Edits to an antibody Fv against a Lactobacillus ImmA/IrrE family metallo-endopeptidase

Target sequence: MMDRTFSYLKKLASNLGVTIRYSYKMNNTTPSVYDQYSNQIVLNMNATDMLFQFAHEIAHSLTRESCLLYKTSNIFHSKAEYEANSLAIKILKDFYFKDVEIENRGIDNFMLYYKIPYNFWDLCMTA

Starting Fv: VH: QVQLQQSGAELVKPGASVKLSCKASGYTFTRHNMNWVRQRPEQGLEWIGWINPGNGNTQYNEKFKGKATLTTDTSSSTAYMQLSRLTSEDSAVYFCARLFNTAYLDYWGQGTLVTVSA VL: DIVMTQSPATLSVTPGDRVSLSCRASQSVVILLHWYQQKSHESPRLLIKYASKLASGIPSRFSGSGSGSDFTLSINSVEPEDVGVYYCQNTYFLPKTFGAGTKLELK

Computed backbone of the complex, before any changes:
Amino acid sequence: MMDRTFSYLKKLASNLGVTIRYSYKMNNTTPSVYDQYSNQIVLNMNATDMLFQFAHEIAHSLTRESCLLYKTSNIFHSKAEYEANSLAIKILKDFYFKDVEIENRGIDNFMLYYKIPYNFWDLCMTA
Amino acid sequence: QVQLQQSGAELVKPGASVKLSCKASGYTFTRHNMNWVRQRPEQGLEWIGWINPGNGNTQYNEKFKGKATLTTDTSSSTAYMQLSRLTSEDSAVYFCARLFNTAYLDYWGQGTLVTVSA
Amino acid sequence: DIVMTQSPATLSVTPGDRVSLSCRASQSVVILLHWYQQKSHESPRLLIKYASKLASGIPSRFSGSGSGSDFTLSINSVEPEDVGVYYCQNTYFLPKTFGAGTKLELK
Repeated sequence: MMDRTFSYLKKLASNLGVTIRYSYKMNNTTPSVYDQYSNQIVLNMNATDMLFQFAHEIAHSLTRESCLLYKTSNIFHSKAEYEANSLAIKILKDFYFKDVEIENRGIDNFMLYYKIPYNFWDLCMTA
Repeated sequence: QVQLQQSGAELVKPGASVKLSCKASGYTFTRHNMNWVRQRPEQGLEWIGWINPGNGNTQYNEKFKGKATLTTDTSSSTAYMQLSRLTSEDSAVYFCARLFNTAYLDYWGQGTLVTVSA
Repeated sequence: DIVMTQSPATLSVTPGDRVSLSCRASQSVVILLHWYQQKSHESPRLLIKYASKLASGIPSRFSGSGSGSDFTLSINSVEPEDVGVYYCQNTYFLPKTFGAGTKLELK
């Protein structure tokens, strides 16, 4: 199941023209990053929330107005980070709940599955 | 201010090739993929493909593979599209358009008319 | 290949009318759906990005809605200068397919 989301996000990045550099040697707390100048994601394969970070860095490629070269699962209150998190959650929800009736969509399980911090509860409900 | 200036109209014979140009100004050319779009007479828009000027990578609509070849010259901030083995079905206006945020086409060139006639 | 279906093909209107143009994707594109306007003898112009965000310099009478596979462009009070063809585009999947367009014309 993790493999399916990973493959999906790889395909999405490819469709968007975003390249990925996979790092297997980063500390598990080091955030993945999107570099707008090279249009590349450096993905931390050791991160516990790697899939959420991956979706988030893809979202940064779509919302380049934030020139930030770093990303973590922690929330910053900037408008740019909010927009990237909102879009990342929409991408993951669309995949996770594919063919699931809206009344059957369990947001708690979705958040647990992707290791999404609880402070994103409202965003996950409304995205 | 962002501008995309395209080359002038082309009148060519069937079987020939043509190379269209799109000169960019007002932004960092290597940071945005250049897209090409076809519009045949009284018809809609067809996405041809894009090129990343920073690394030369391309992606094509399968329909145009073998028909279109995309290149750039970063020293002149110019994108090119070569169309080969032209037929009357290739008569159209061809636009270049800048990709923003890997997502949408925010600036468009004025278009280049290509007419393929015996 | 993803199919983008726009309806109606042509919409005849009177200035002041409220109108809605439909775009349907054969697969979900989340919100990577954008709207362009093309007036006669002009290049296309970006109107709406990410399904619902108004592009810079576009009048507020234009709005977009939808996510997933069903999208709507609305004009709350059509003006004569709005005559033209409106295209939706998918940028979630390759190829970056456009719809066939909706022609907006005056009666």

The starting heavy chain (HC) and light chain (LC), each numbered sequentially, met helical target surfaces around Y8–L16, S61–R64 and L87–D94, along with the loop residue Y37. All structures and changes in binding came from computation, not measurement.

Variant 1. HC G54Y (CDR-H2) with HC F100A (CDR-H3) was favored by the calculation. Glycine had made no stable contact, whereas tyrosine lay against the target's loop residue S38. F100 had only grazed target E65, and alanine made no lasting contact. Either added surface or removed bulk could have helped, and both edits entered the working design.

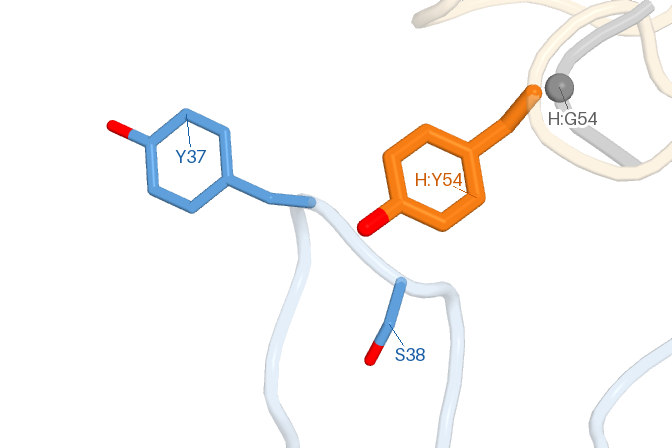
HC G54Y near target Y37 and S38, with the old side chain gray, the new one orange and target residues blue. Dashes in these pictures mark polar contacts in a single prediction; a bond that most other predictions lack is treated as absent in the text.

Variant 2. HC N101T, in CDR-H3, made predicted affinity fall sharply. Asparagine had lain along target L62–E65, hydrogen bonding to the backbone of R64 and E65. The threonine variant could not be placed reliably; a shorter, branched side chain may not reach that backbone. N101 stayed.

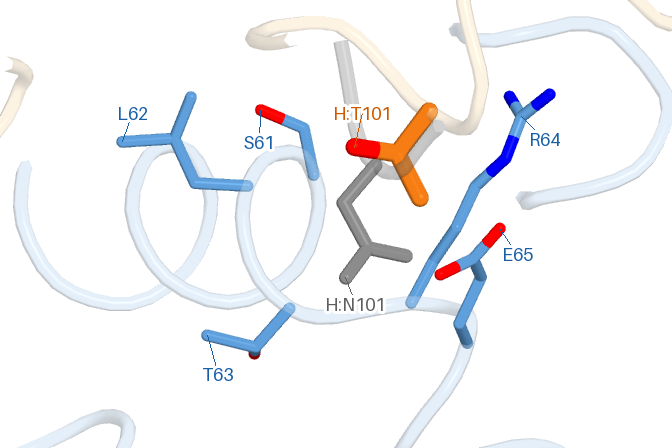
HC N101T with target S61–E65.

Variant 3. LC L94F, in CDR-L3, scored far below the working design and was dropped. Both side chains rested against target N15, and the variant added hydrogen bonds to N15 from the backbone of LC F94 and Y92. These contacts did not explain the loss, though the ring may have been too bulky.

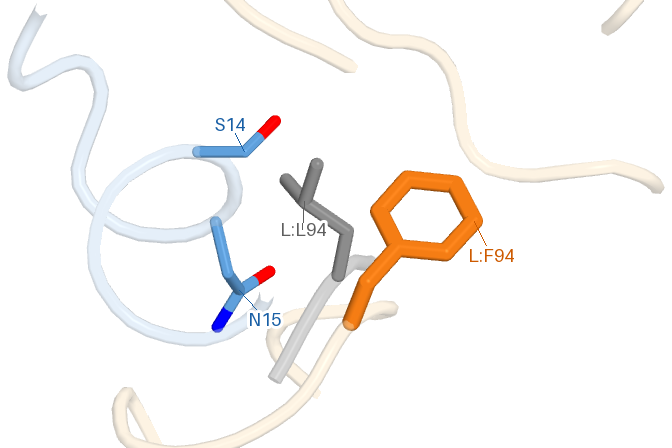
LC L94F with target S14 and N15.

Variant 4. With HC N52D (CDR-H2) and LC Y92F (CDR-L3), predicted affinity rose. HC position 52 had no stable target contact either way. LC F92 gave up tyrosine's hydrogen bond to target Y8, stayed against Y8 and L12, and bonded to N15 through its own backbone. LC V30 also reached target I91. Both edits were kept, their shares unresolved by this comparison.

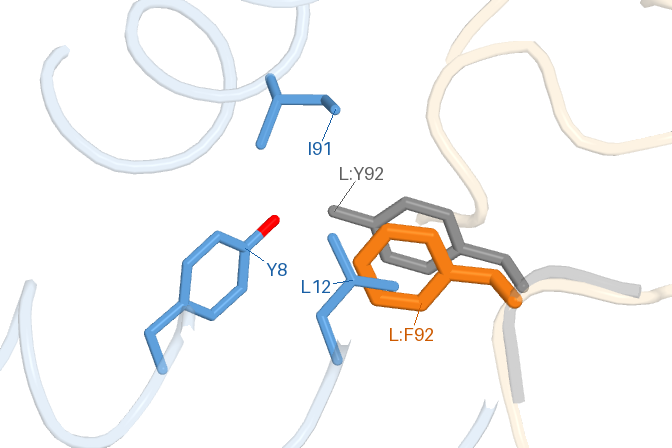
LC Y92F with target Y8, L12 and I91.

Variant 5. HC R31Y (CDR-H1) with HC Y54G (CDR-H2) scored level with the working design. Like arginine, HC Y31 leaned on target Y37 and bonded through its backbone to R64, while glycine lost the S38 contact. Either both edits mattered little or they offset each other. Neither was kept.

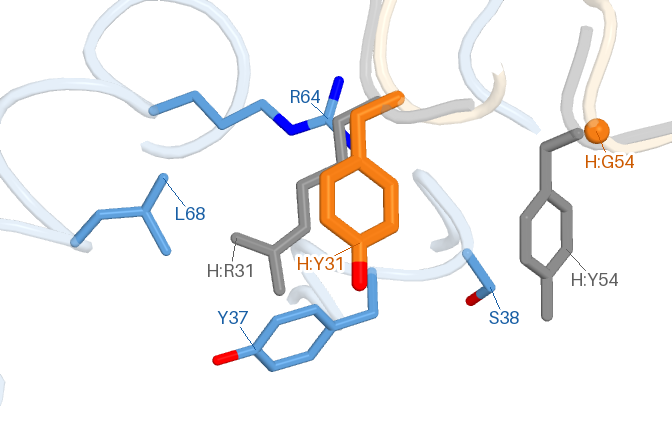
HC R31Y and Y54G with target Y37, S38, R64 and L68.

Variant 6. HC N101Q was strongly disfavored by the calculation and was discarded. Where asparagine had bonded to the target backbone at R64 and E65, glutamine gave no dependable pose. It carries the same amide on a longer side chain, which suggested that reach mattered as well as chemistry.

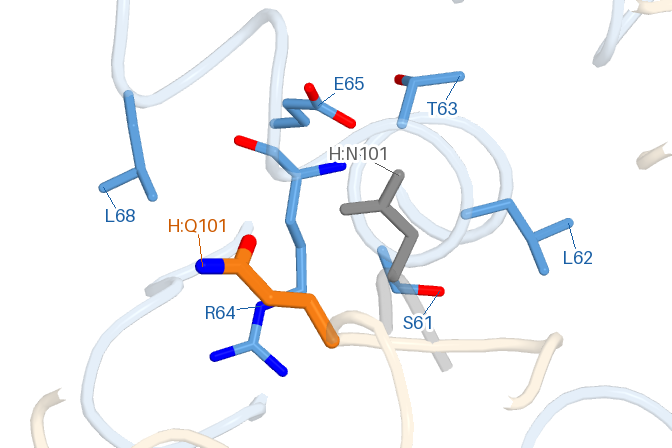
HC N101Q, laid onto the earlier design's pose, with target S61–E65 and L68.

Variant 7. HC R31E with LC S28K (CDR-L1) was much less likely to bind, by the model. HC E31 kept the backbone bond to target R64 but lost contact with Y37. LC K28 touched target D94 without serine's hydrogen bond and brought its positive charge near target R105. Repulsion there or either lost interaction could have been responsible, and both edits were dropped.

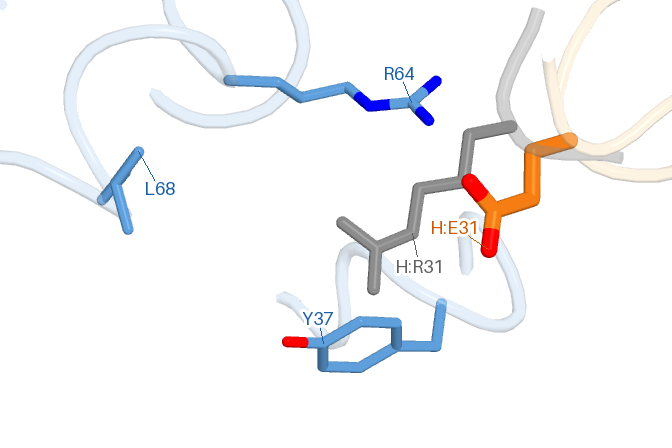
HC R31E with target Y37, R64 and L68.

Variant 8. LC L32M, in CDR-L1, lowered predicted affinity steeply. Leucine had sat against target L62, and with methionine the complex was too uncertain to interpret. Both are hydrophobic, so leucine's compact, branched shape probably mattered. L32 was retained.

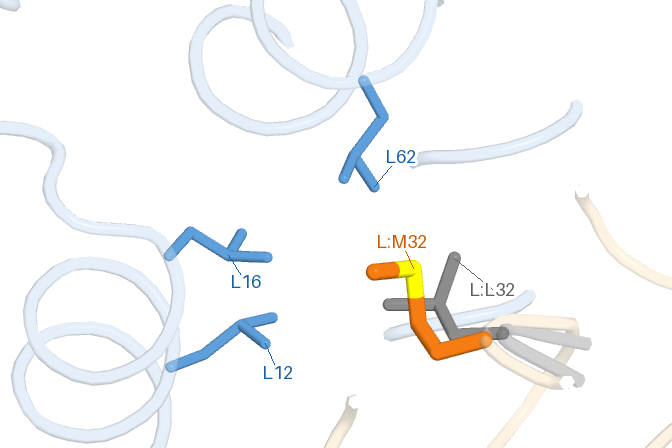
LC L32M with target L12, L16 and L62.

Variant 9. LC Y50M, in CDR-L2, scored above the working design and was adopted. Tyrosine had hydrogen bonded to the backbone of target L62; methionine only brushed L62 and L87. HC N101 now bonded to that backbone instead of R64 and E65, and HC R31 lost its R64 bond. HC T102 gained a main-chain bond with target S61, and LC K53 formed a salt bridge with target E83. Removing the ring may have let neighboring loops settle better.

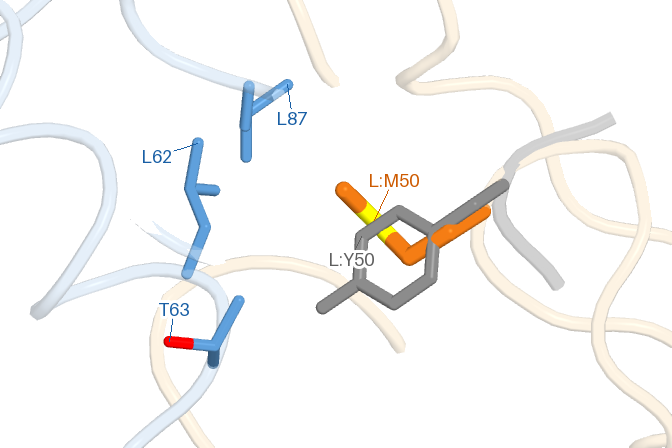
LC Y50M with target L62, T63 and L87.

Variant 10. HC N101Y scored far below the working design. Asparagine had touched target L62 and R64 and bonded to the L62 backbone. Tyrosine left L62 for R64 and E65, bonding to the E65 backbone. That apparently could not replace the fit of a small amide, and N101 stayed.

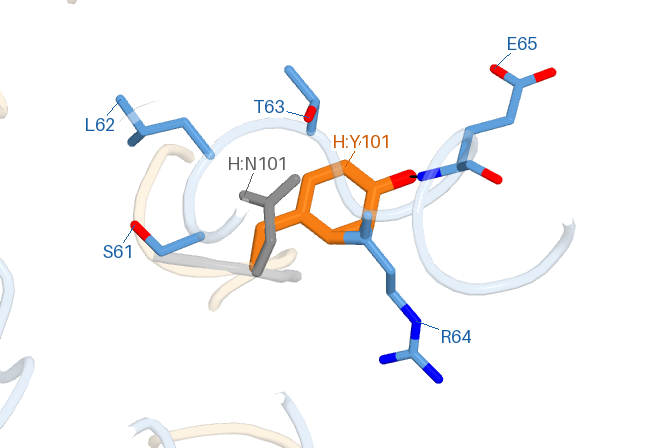
HC N101Y with target S61–E65.

Variant 11. HC T102R, in CDR-H3, left predicted affinity about unchanged and was not adopted. Threonine had hydrogen bonded to the side chain and backbone of target S61. Arginine still touched S61 but bonded instead to target N39 and the L16 backbone. HC Y54 reached target Y37, HC N101 switched its bond from L62 to R64, and the LC K53 salt bridge disappeared. Gains and losses seemed to balance.

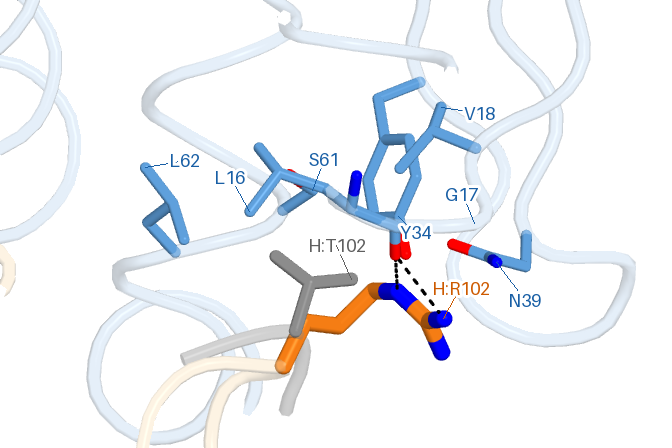
HC T102R with target L16, N39, S61 and nearby residues.

Variant 12. The reversion LC F92Y was disfavored by the calculation. Tyrosine recovered the hydrogen bond to target Y8 and still met Y8 and L12, but the backbone bond to N15 was lost, as was LC V30's contact with target I91. This isolated a preference for F92, which was kept; a plain ring perhaps sat better on this largely hydrophobic patch.

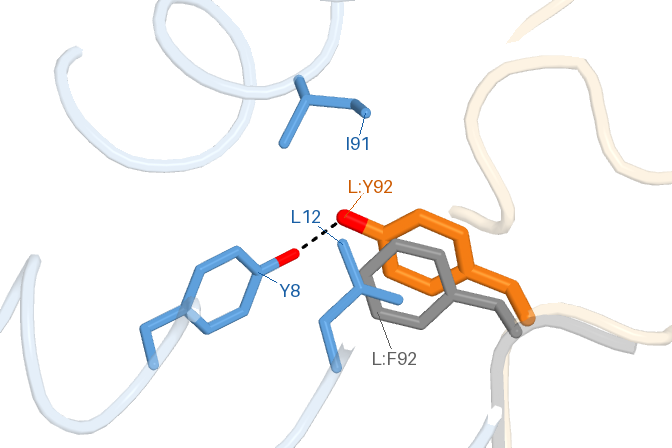
LC F92Y with target Y8, L12 and I91.

Variant 13. With HC Y54F and LC T91V (CDR-L3), predicted affinity fell a long way. HC F54 lost target S38, while LC V91, like threonine, only skimmed target L16. HC N101 no longer rested on target L62, and HC T102 lost hydrogen bonds with S61. Each edit removed a hydroxyl, and either might have unsettled CDR-H3 indirectly. Both were dropped.

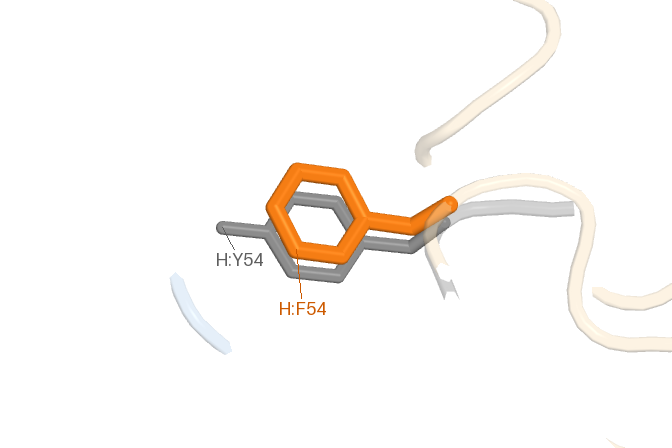
HC Y54F, with the old binder laid onto the new pose and no target residue close enough to draw.

Variant 14. LC L94S was about as likely to bind as the working design, by the model. Serine kept only a trace of leucine's contact with target N15, and the HC N101 bond to L62 and the HC T102 main-chain bond to S61 lapsed. The position appeared to tolerate shrinking better than enlargement. L94 stayed.

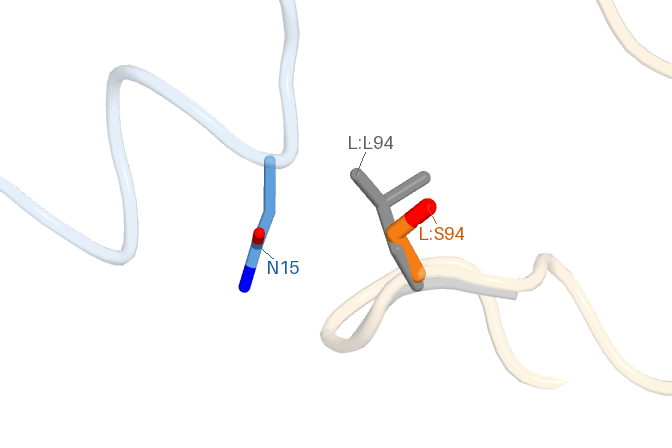
LC L94S with target N15.

Variant 15. HC N101Y with HC A103M, both in CDR-H3, was heavily disfavored by the calculation and was discarded. HC Y101 left target L62 to lie along R64, E65 and L68. HC M103 met target L16, whereas alanine had grazed L62. HC T102 shifted toward target T63 and E65, and the binder lost Y37 and S38. Since N101Y had already fared badly alone, methionine's own effect was unclear.

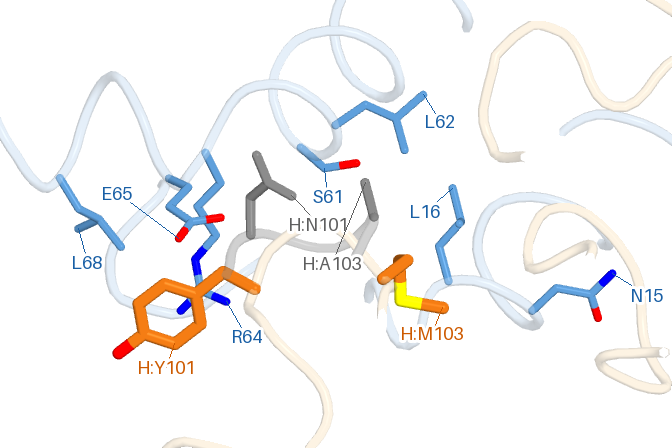
HC N101Y and A103M with target L16, L62, R64, E65, L68 and nearby residues.

Variant 16. HC T102N raised predicted affinity and entered the working design. Threonine's bonds had centered on target S61; asparagine kept a bond to the S61 backbone and added one to the strand residue N39. HC R31 and N101 regained bonds to target R64, although the N101 bond to L62, the LC K53 salt bridge and LC V30's contact with I91 were lost. Arginine had also reached N39, so the benefit may have come from bonding to N39 and S61 together.

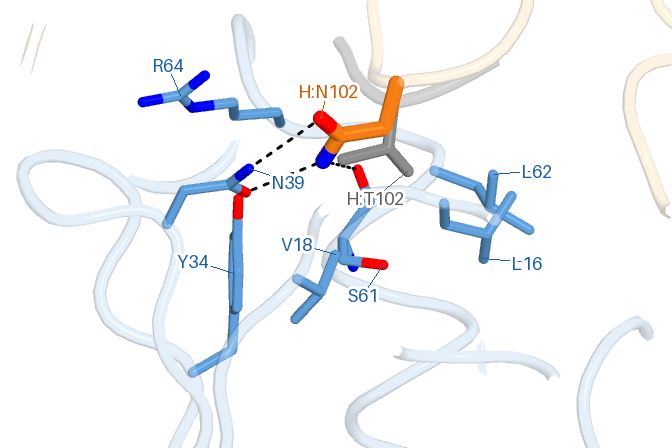
HC T102N with target N39, S61, R64 and nearby residues.

Variant 17. LC S28Y made binding less likely, by the model, and was not kept. Serine had hydrogen bonded to target D94, which tyrosine scarcely reached. LC V30 traded D94 for I91. A short hydroxyl side chain seemed better placed to meet the carboxylate.

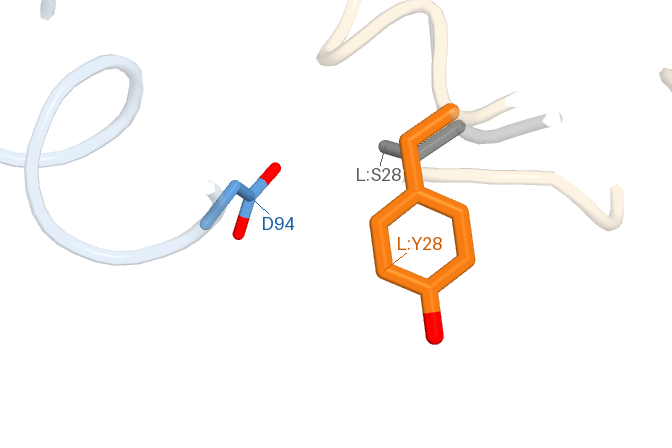
LC S28Y with target D94.

Variant 16 was the best overall, scoring far above the start with a confidently modelled interface. It carried HC N52D, G54Y, F100A and T102N, and LC Y50M and Y92F.

Final Fv: VH: QVQLQQSGAELVKPGASVKLSCKASGYTFTRHNMNWVRQRPEQGLEWIGWIDPYNGNTQYNEKFKGKATLTTDTSSSTAYMQLSRLTSEDSAVYFCARLANNAYLDYWGQGTLVTVSA VL: DIVMTQSPATLSVTPGDRVSLSCRASQSVVILLHWYQQKSHESPRLLIKMASKLASGIPSRFSGSGSGSDFTLSINSVEPEDVGVYYCQNTFFLPKTFGAGTKLELK

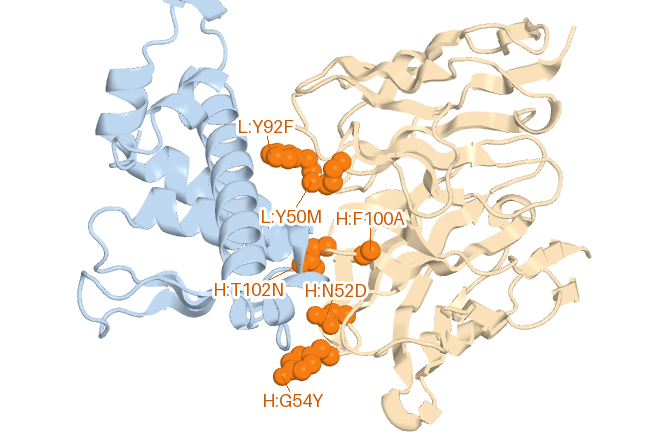
The final complex, with the target pale blue, the binder pale orange and side chains that differ from the start as orange spheres.

The predictions favored small amides at the center of the site: HC N101 along the backbone of target L62–E65, and HC N102 bridging target N39 and S61. On the hydrophobic surfaces they favored LC L32 against target L62, LC F92 against Y8 and L12, and methionine over tyrosine at LC 50. At the edge, they favored the short, polar LC S28 beside target D94. HC W50 and Q59 and LC K96 met target S14–G17, and LC V30 and I31 covered the L87–D94 helix, but these were never varied.

The calculations argued against replacing HC N101 or LC L32, even conservatively, against aromatic rings at LC 28 or 94, and, less certainly, against positive charge near target R105. An extra hydrogen bond did not reliably raise predicted affinity; side-chain size and fit appeared to matter more.